The starting design is an antibody Fv modelled against a CDC48 N-terminal subdomain-containing protein from the TACK group. Every structure and binding effect here is computed rather than measured.

Target sequence: MFDPISFIVGLPIKESKEKRSITLDSYAMTLLGVKEGDVVYATKGERFGILYSPEIELRVIGALPQDKGKKIVRLTSDVEEFRPGDTILVYTKS

Starting design: VH: QVQLVQSGAEVKKPGSSVKVSCKASGGTFSNHVMSWVRQAPGQGLEWMGGILPSSGTTNYAQKFQGRVTITADESTSTAYMELSSLRSEDTAVYYCARYRRKKIGNNPYNTPALGIWGQGTTVTVSS VL: QSALTQPASVSASPGQSITISCTGTSSDVGRYIVVSWYQQHPGKAPKLLIFDNSKRASGVSHRFSGSKSGNTASLTISGLQAEDEADYYCASFNRSPNEVFGTGTKVTVL

This is the structural model for those sequences.
Amino acid sequence: MFDPISFIVGLPIKESKEKRSITLDSYAMTLLGVKEGDVVYATKGERFGILYSPEIELRVIGALPQDKGKKIVRLTSDVEEFRPGDTILVYTKS
Amino acid sequence: QVQLVQSGAEVKKPGSSVKVSCKASGGTFSNHVMSWVRQAPGQGLEWMGGILPSSGTTNYAQKFQGRVTITADESTSTAYMELSSLRSEDTAVYYCARYRRKKIGNNPYNTPALGIWGQGTTVTVSS
Amino acid sequence: QSALTQPASVSASPGQSITISCTGTSSDVGRYIVVSWYQQHPGKAPKLLIFDNSKRASGVSHRFSGSKSGNTASLTISGLQAEDEADYYCASFNRSPNEVFGTGTKVTVL
């Protein structure tokens, strides 16, 4: 069982064939207990102690080199639930 | 099983204040966000504000800003709502309610649905 | 500020299905916002029926279902029964953040 992690949403991944996907670096994957191709869940961060947005399912892909070591994730362009600059909570389900 | 038990009915004069209590029994309190919702006779539900007891952080509807004060006492597992400068339009049933929680990993989080409601407290403001 | 818009009343005969709409702005009901539904019998506190747009609360009949499309959430009651006669409210927790209730719908079983 792994704790959720907060990330900032960066600009979308351009020219990707992947759908409904999120970039994670190897450190984030280790903390979440996932690898490329695995499923994670995401929701917009808390306001007033409440998770207030829908939970969405995303497939993990490897992070861009420029994002390594940063708390930035990128989404494929078909993920319209979040926008660049959003803080999101990313987690797994057993 | 958790219950929210509210204080009894009150009759108040215009210009006075009322303080309604809401005691949580049968479970935890401090990390549950709680809201206050009122309902005037024959009218719909109206959110007034809420509190996260562990931090004391409050959030008030704009309509009630300046007249409502929401507090919590962790030692007694009790939330309070005080409404000042009462008018006849404040005659209503006042409910406390708390949001559902779910675990993500080892961490519990509040989610946006009011899962448990108090029985309501009737406040009548008459001149 | 503004309540979510619901029809004032809906009626149908036992066994029929009804759908109650709940419409707001994108900030209140849009893609990023989940909707809940509450049932209130006269003189009683509201009771949670649906959360996260479509999930039934514990103990709630499968006759109740929820959905959301665009800026409109919907509650459907299938196999209408006399006990379903009540007021129904949608609600959302918006980006402000504020809890916003719908205007309410009285369901009458004919």

Numbering is sequential along each chain. Binder residues carry HC (heavy chain) or LC (light chain), and all others are the target's.

The binder gathers around an exposed loop bearing F48, I50, L51 and Y52. HC N110 pairs backbones with L51, while HC I104 and HC Y109 cover a hydrophobic patch of P4, L89 and Y91. The light chain reaches P54, E80 and E81.

## HC 106 and LC 97

How do N to R at HC position 106 and P to Y at LC position 97 alter recognition of the target? Predicted recognition improves, and both edits stay.

HC R106 keeps the backbone hydrogen bond to D3, adds a salt bridge to it and lies against M1. LC Y97 touches R47, as proline did, but its ring also reaches Y52. Either edit could be responsible.

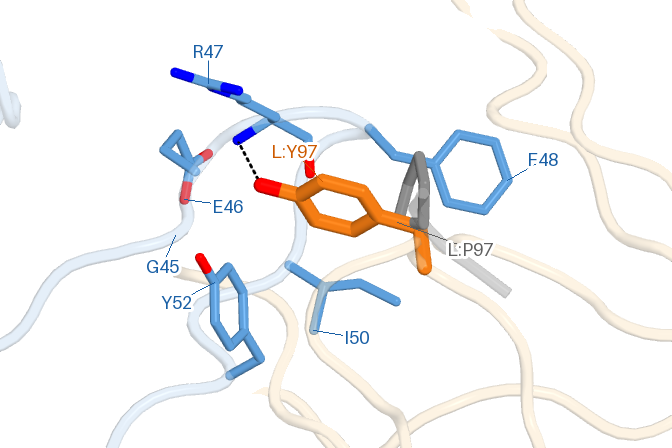
P to Y at LC position 97, with the old side chain gray, the new one orange and target residues, including R47 and Y52, blue. In every panel, a dashed line is a polar contact in that particular model; the text goes by what most predictions agree on, which may be fewer bonds.

## HC 112 and LC 53

Does the binder bind better with P to T at HC position 112 and N to D at LC position 53? Yes, it is predicted to, and both edits carry forward.

HC T112 keeps proline's contact with Y52 but gives up I50. LC 53, previously clear of the target, now grazes P54. These contacts don't explain the gain.

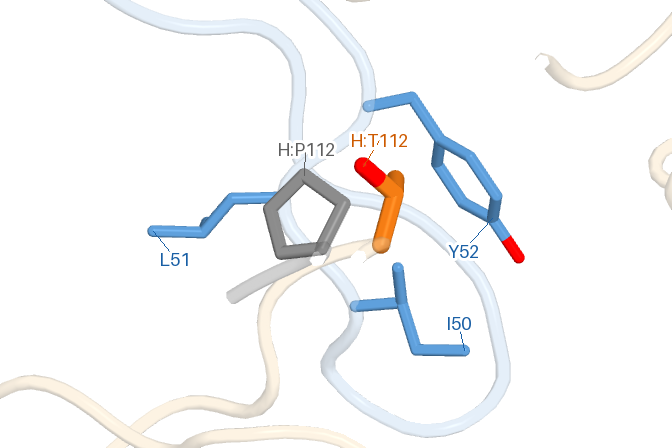
P to T at HC position 112, beside I50, L51 and Y52.

## LC 28 and LC 97

What would you expect D to Y at LC position 28 and Y to H at LC position 97 to do to binding? They weaken it in the prediction, so neither stays.

LC 28 makes no steady contact in either form. LC H97 retains Y52 and adds a hydrogen bond to E46, so an extra bond evidently guarantees nothing.

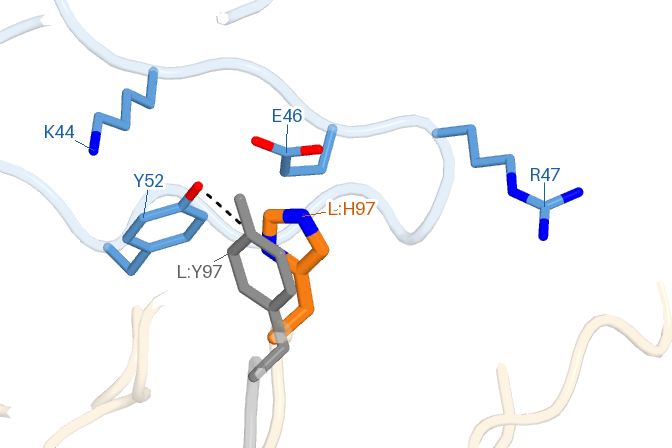
Y to H at LC position 97, beside E46, R47 and Y52.

## LC 34 and LC 94

What verdict describes the predicted binding consequence of V to S at LC position 34 and N to D at LC position 94? Improvement. Both join the best design so far.

LC S34 gives up valine's packing against S53 and P54, keeps its backbone pairing with Y52 and adds a side-chain hydrogen bond to that backbone. A small hydroxyl group plausibly suits this close approach. LC 94 remains off the target, though an indirect contribution is possible.

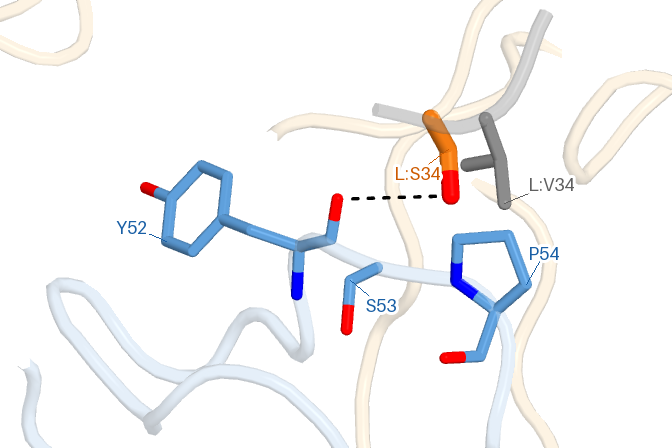
V to S at LC position 34, beside Y52, S53 and P54.

## HC 111 and LC 34

How does recognition change with T to D at HC position 111 and S to M at LC position 34? It is predicted to worsen, and both edits are dropped.

LC M34 rests against S53 and P54 but loses serine's hydrogen bonds to Y52. HC 111 still only brushes I50 and L51, hydrophobic neighbours that may disfavor a charge.

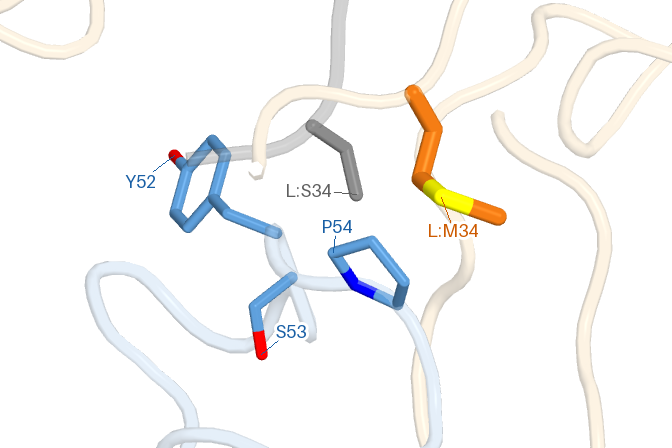
S to M at LC position 34, beside Y52, S53 and P54.

## HC 111 and LC 53

Is binding better with T to L at HC position 111 and D to S at LC position 53? No, modelled binding is worse, so neither is kept.

HC L111 turns a glancing contact with L51 into packing, while LC 53 still grazes P54. However, HC I104 loses L51, LC Y32 loses R83 and LC D52 loses P54, which may outweigh the gain.

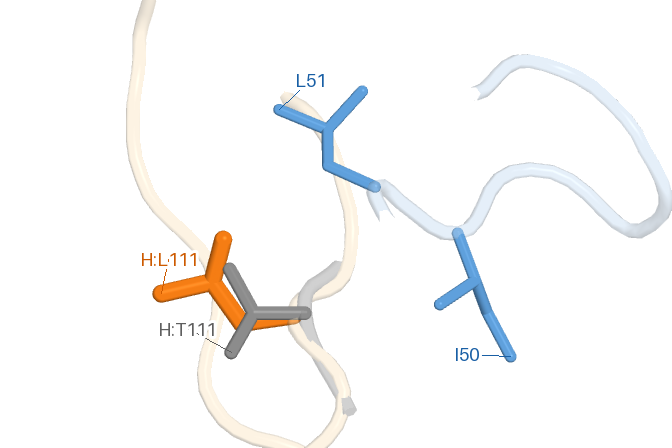
T to L at HC position 111, beside I50 and L51.

## HC 110 and HC 112

What might N to M at HC position 110 and T to V at HC position 112 do to binding strength? They are expected to weaken it, and are set aside.

HC 110 still pairs backbones with G49 and L51, and HC 112 still meets Y52. Both lose polar groups that might support the binder's loop, but the contacts give no clear cause.

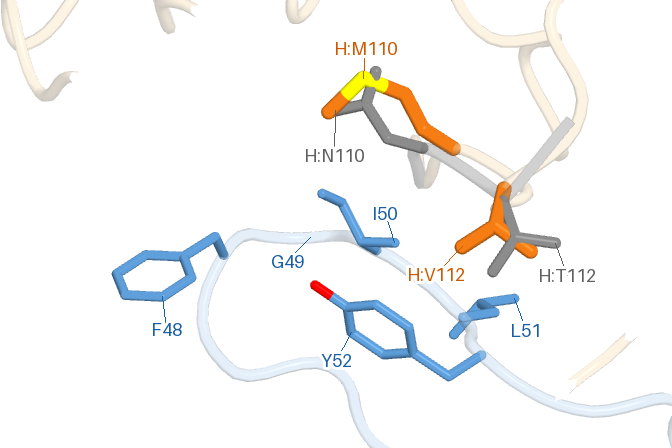
N to M at HC position 110 and T to V at HC position 112, along F48 through Y52.

## HC 52 and HC 104

What is the computed effect on binding of L to A at HC position 52 and I to S at HC position 104? Decline. Neither edit stays.

HC 52 skims F48 either way. HC S104 retains Y91 but loses isoleucine's reach to P4 and L51, probably leaving the hydrophobic patch less well covered.

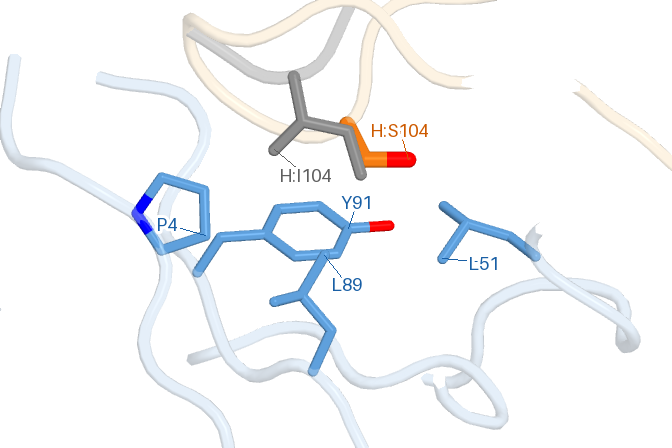
I to S at HC position 104, beside P4, L51 and Y91.

## HC 109 and LC 32

How do Y to F at HC position 109 and Y to L at LC position 32 affect recognition? Predicted recognition worsens sharply, and both tyrosines are restored.

Without its hydroxyl, HC 109 keeps L51 and L89 but trades P4 for E46. LC Y32 lay against R83, whereas the shorter leucine finds no steady partner. The two effects cannot be separated here.

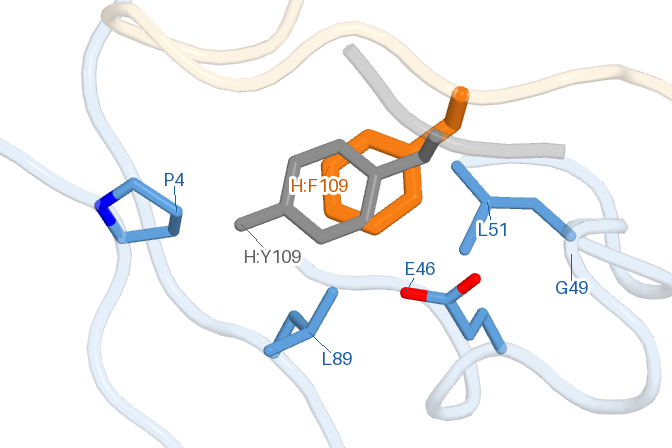
Y to F at HC position 109, beside P4, E46, L51 and L89.

## HC 106 and LC 34

Does the binder hold on better with R to N at HC position 106 and S to P at LC position 34? No, predicted binding is far worse, and the variant is discarded.

HC 106 touches the target only lightly before and after. LC P34 meets P54 but loses the hydrogen bonds to Y52. That is the likelier cause, since proline has neither a backbone NH nor a hydroxyl to offer.

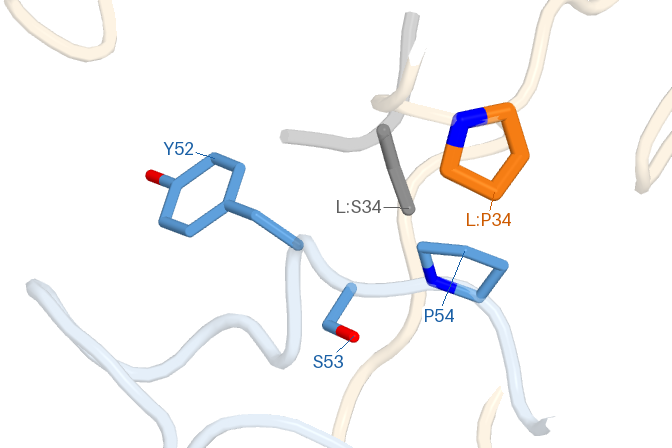
S to P at LC position 34, beside Y52, S53 and P54.

## HC 99 and LC 97

What would you expect from Y to H at HC position 99 and Y to P at LC position 97? Weaker binding is the prediction, so neither carries forward.

HC 99 brushes I50 in both forms. LC P97 holds Y52 but loses K44 and R47, whose long side chains may pack better against a broad aromatic ring.

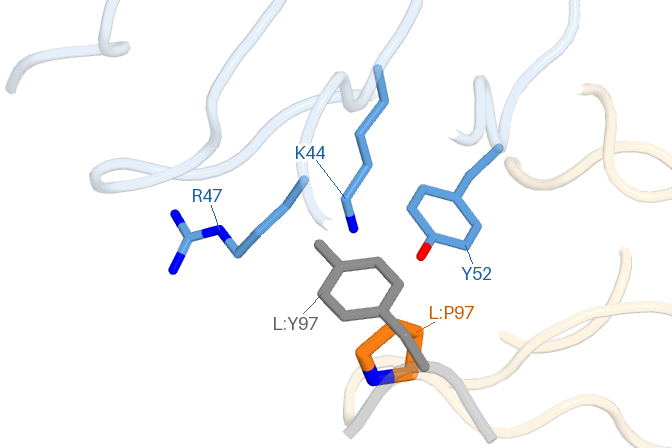
Y to P at LC position 97, beside K44, R47 and Y52.

## HC 101 and LC 31

Which word sums up the modelled binding effect of R to Q at HC position 101 and R to G at LC position 31? Improvement. This becomes the best design so far.

Neither arginine had a steady target contact, nor does HC Q101. The backbone of LC G31 now hydrogen bonds to K44, and LC Y32 moves from R83 onto S53, P54 and I56. Glycine's flexibility may let the loop resettle, though shedding positive charge could also matter.

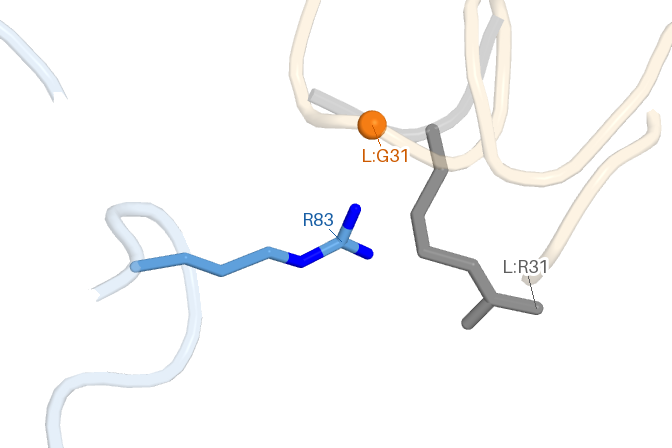
R to G at LC position 31, shown with R83.

## HC 106 and LC 97

How is recognition altered by R to N at HC position 106 and Y to I at LC position 97? It worsens in the prediction, and both edits are dropped.

HC N106 only grazes M1, where arginine packed against it. LC I97 keeps Y52 but exchanges R47 for F48. Shorter reach at either position could explain the result.

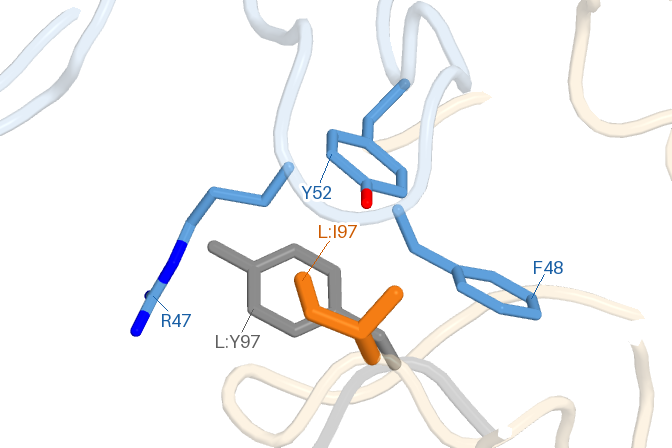
Y to I at LC position 97, beside R47, F48 and Y52.

## LC 34 and LC 97

Is the target bound better with S to P at LC position 34 and Y to P at LC position 97? No, computed binding is much worse, so neither stays.

LC P34 gains P54 but loses the backbone pairing with Y52, and LC P97 loses R47. The bond from LC G31 to K44 also disappears, suggesting a wider disturbance of the loop.

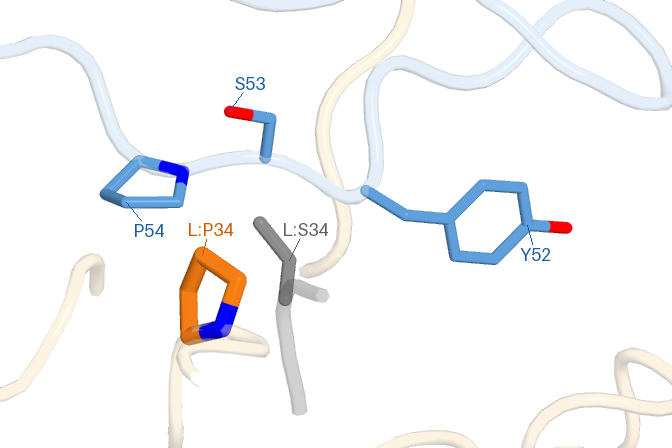
S to P at LC position 34, near Y52, S53 and P54.

## HC 104 and LC 34

What should I to Y at HC position 104 and S to Y at LC position 34 do to binding? They are predicted to weaken it, and are not adopted.

HC Y104 keeps Y91 and swaps P4 for T43, L51 and L89. LC Y34 preserves the backbone pairing and packs more broadly. The extra bulk may shift the fit, since LC D52 loses P54 and LC R95 approaches the similarly charged R83.

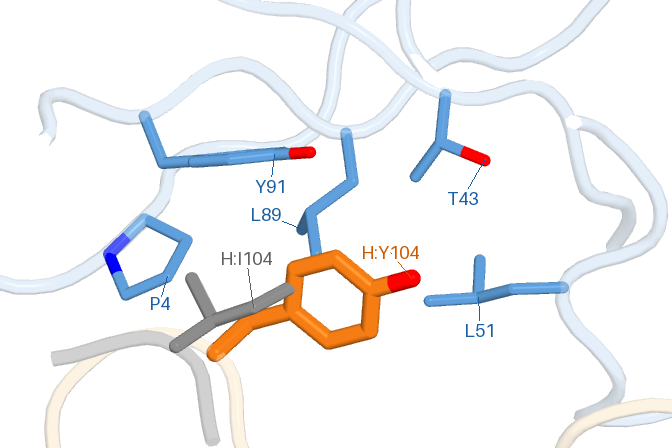
I to Y at HC position 104, beside P4, T43, L51, L89 and Y91.

## HC 55 and LC 34

What is predicted for binding with S to T at HC position 55 and S to P at LC position 34? Decline, and a large one. Neither edit is kept.

HC 55 has no steady contact either way. LC P34 packs along Y52, S53 and P54 but again forfeits the backbone bond to Y52, making proline the likely cause.

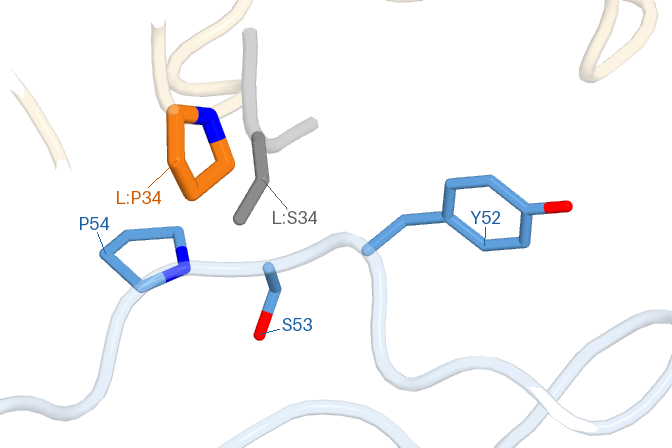
S to P at LC position 34, alongside Y52, S53 and P54.

## What this target wants

The overall best design is predicted to bind far better than the start, with a confidently modelled interface. It carries HC Q101, HC R106, HC T112, LC G31, LC S34, LC D53, LC D94 and LC Y97.

Final design: VH: QVQLVQSGAEVKKPGSSVKVSCKASGGTFSNHVMSWVRQAPGQGLEWMGGILPSSGTTNYAQKFQGRVTITADESTSTAYMELSSLRSEDTAVYYCARYRQKKIGRNPYNTTALGIWGQGTTVTVSS VL: QSALTQPASVSASPGQSITISCTGTSSDVGGYISVSWYQQHPGKAPKLLIFDDSKRASGVSHRFSGSKSGNTASLTISGLQAEDEADYYCASFDRSYNEVFGTGTKVTVL

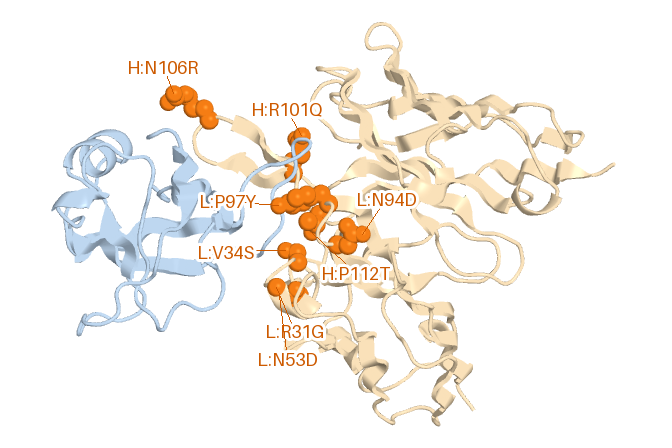
The final complex, with the target pale blue, the binder pale orange and side chains that differ from the start as orange spheres.

The predictions favor backbone pairing with the target's exposed loop, HC N110 to L51 and LC S34 to Y52, surrounded by hydrophobic packing. Because the edits came in pairs, individual preferences are inferences. They point to a branched hydrophobic residue at HC 104 and tyrosine at HC 109 over the P4 patch, a long arginine at HC 106 near M1, and modest polar residues at HC 110 and HC 112. On the light chain, they suggest tyrosines at LC 32 and LC 97, flexible glycine at LC 31 and small serine at LC 34.

The predictions disfavor shrinking HC 104, replacing those tyrosines, and placing bulk or, above all, proline at LC 34.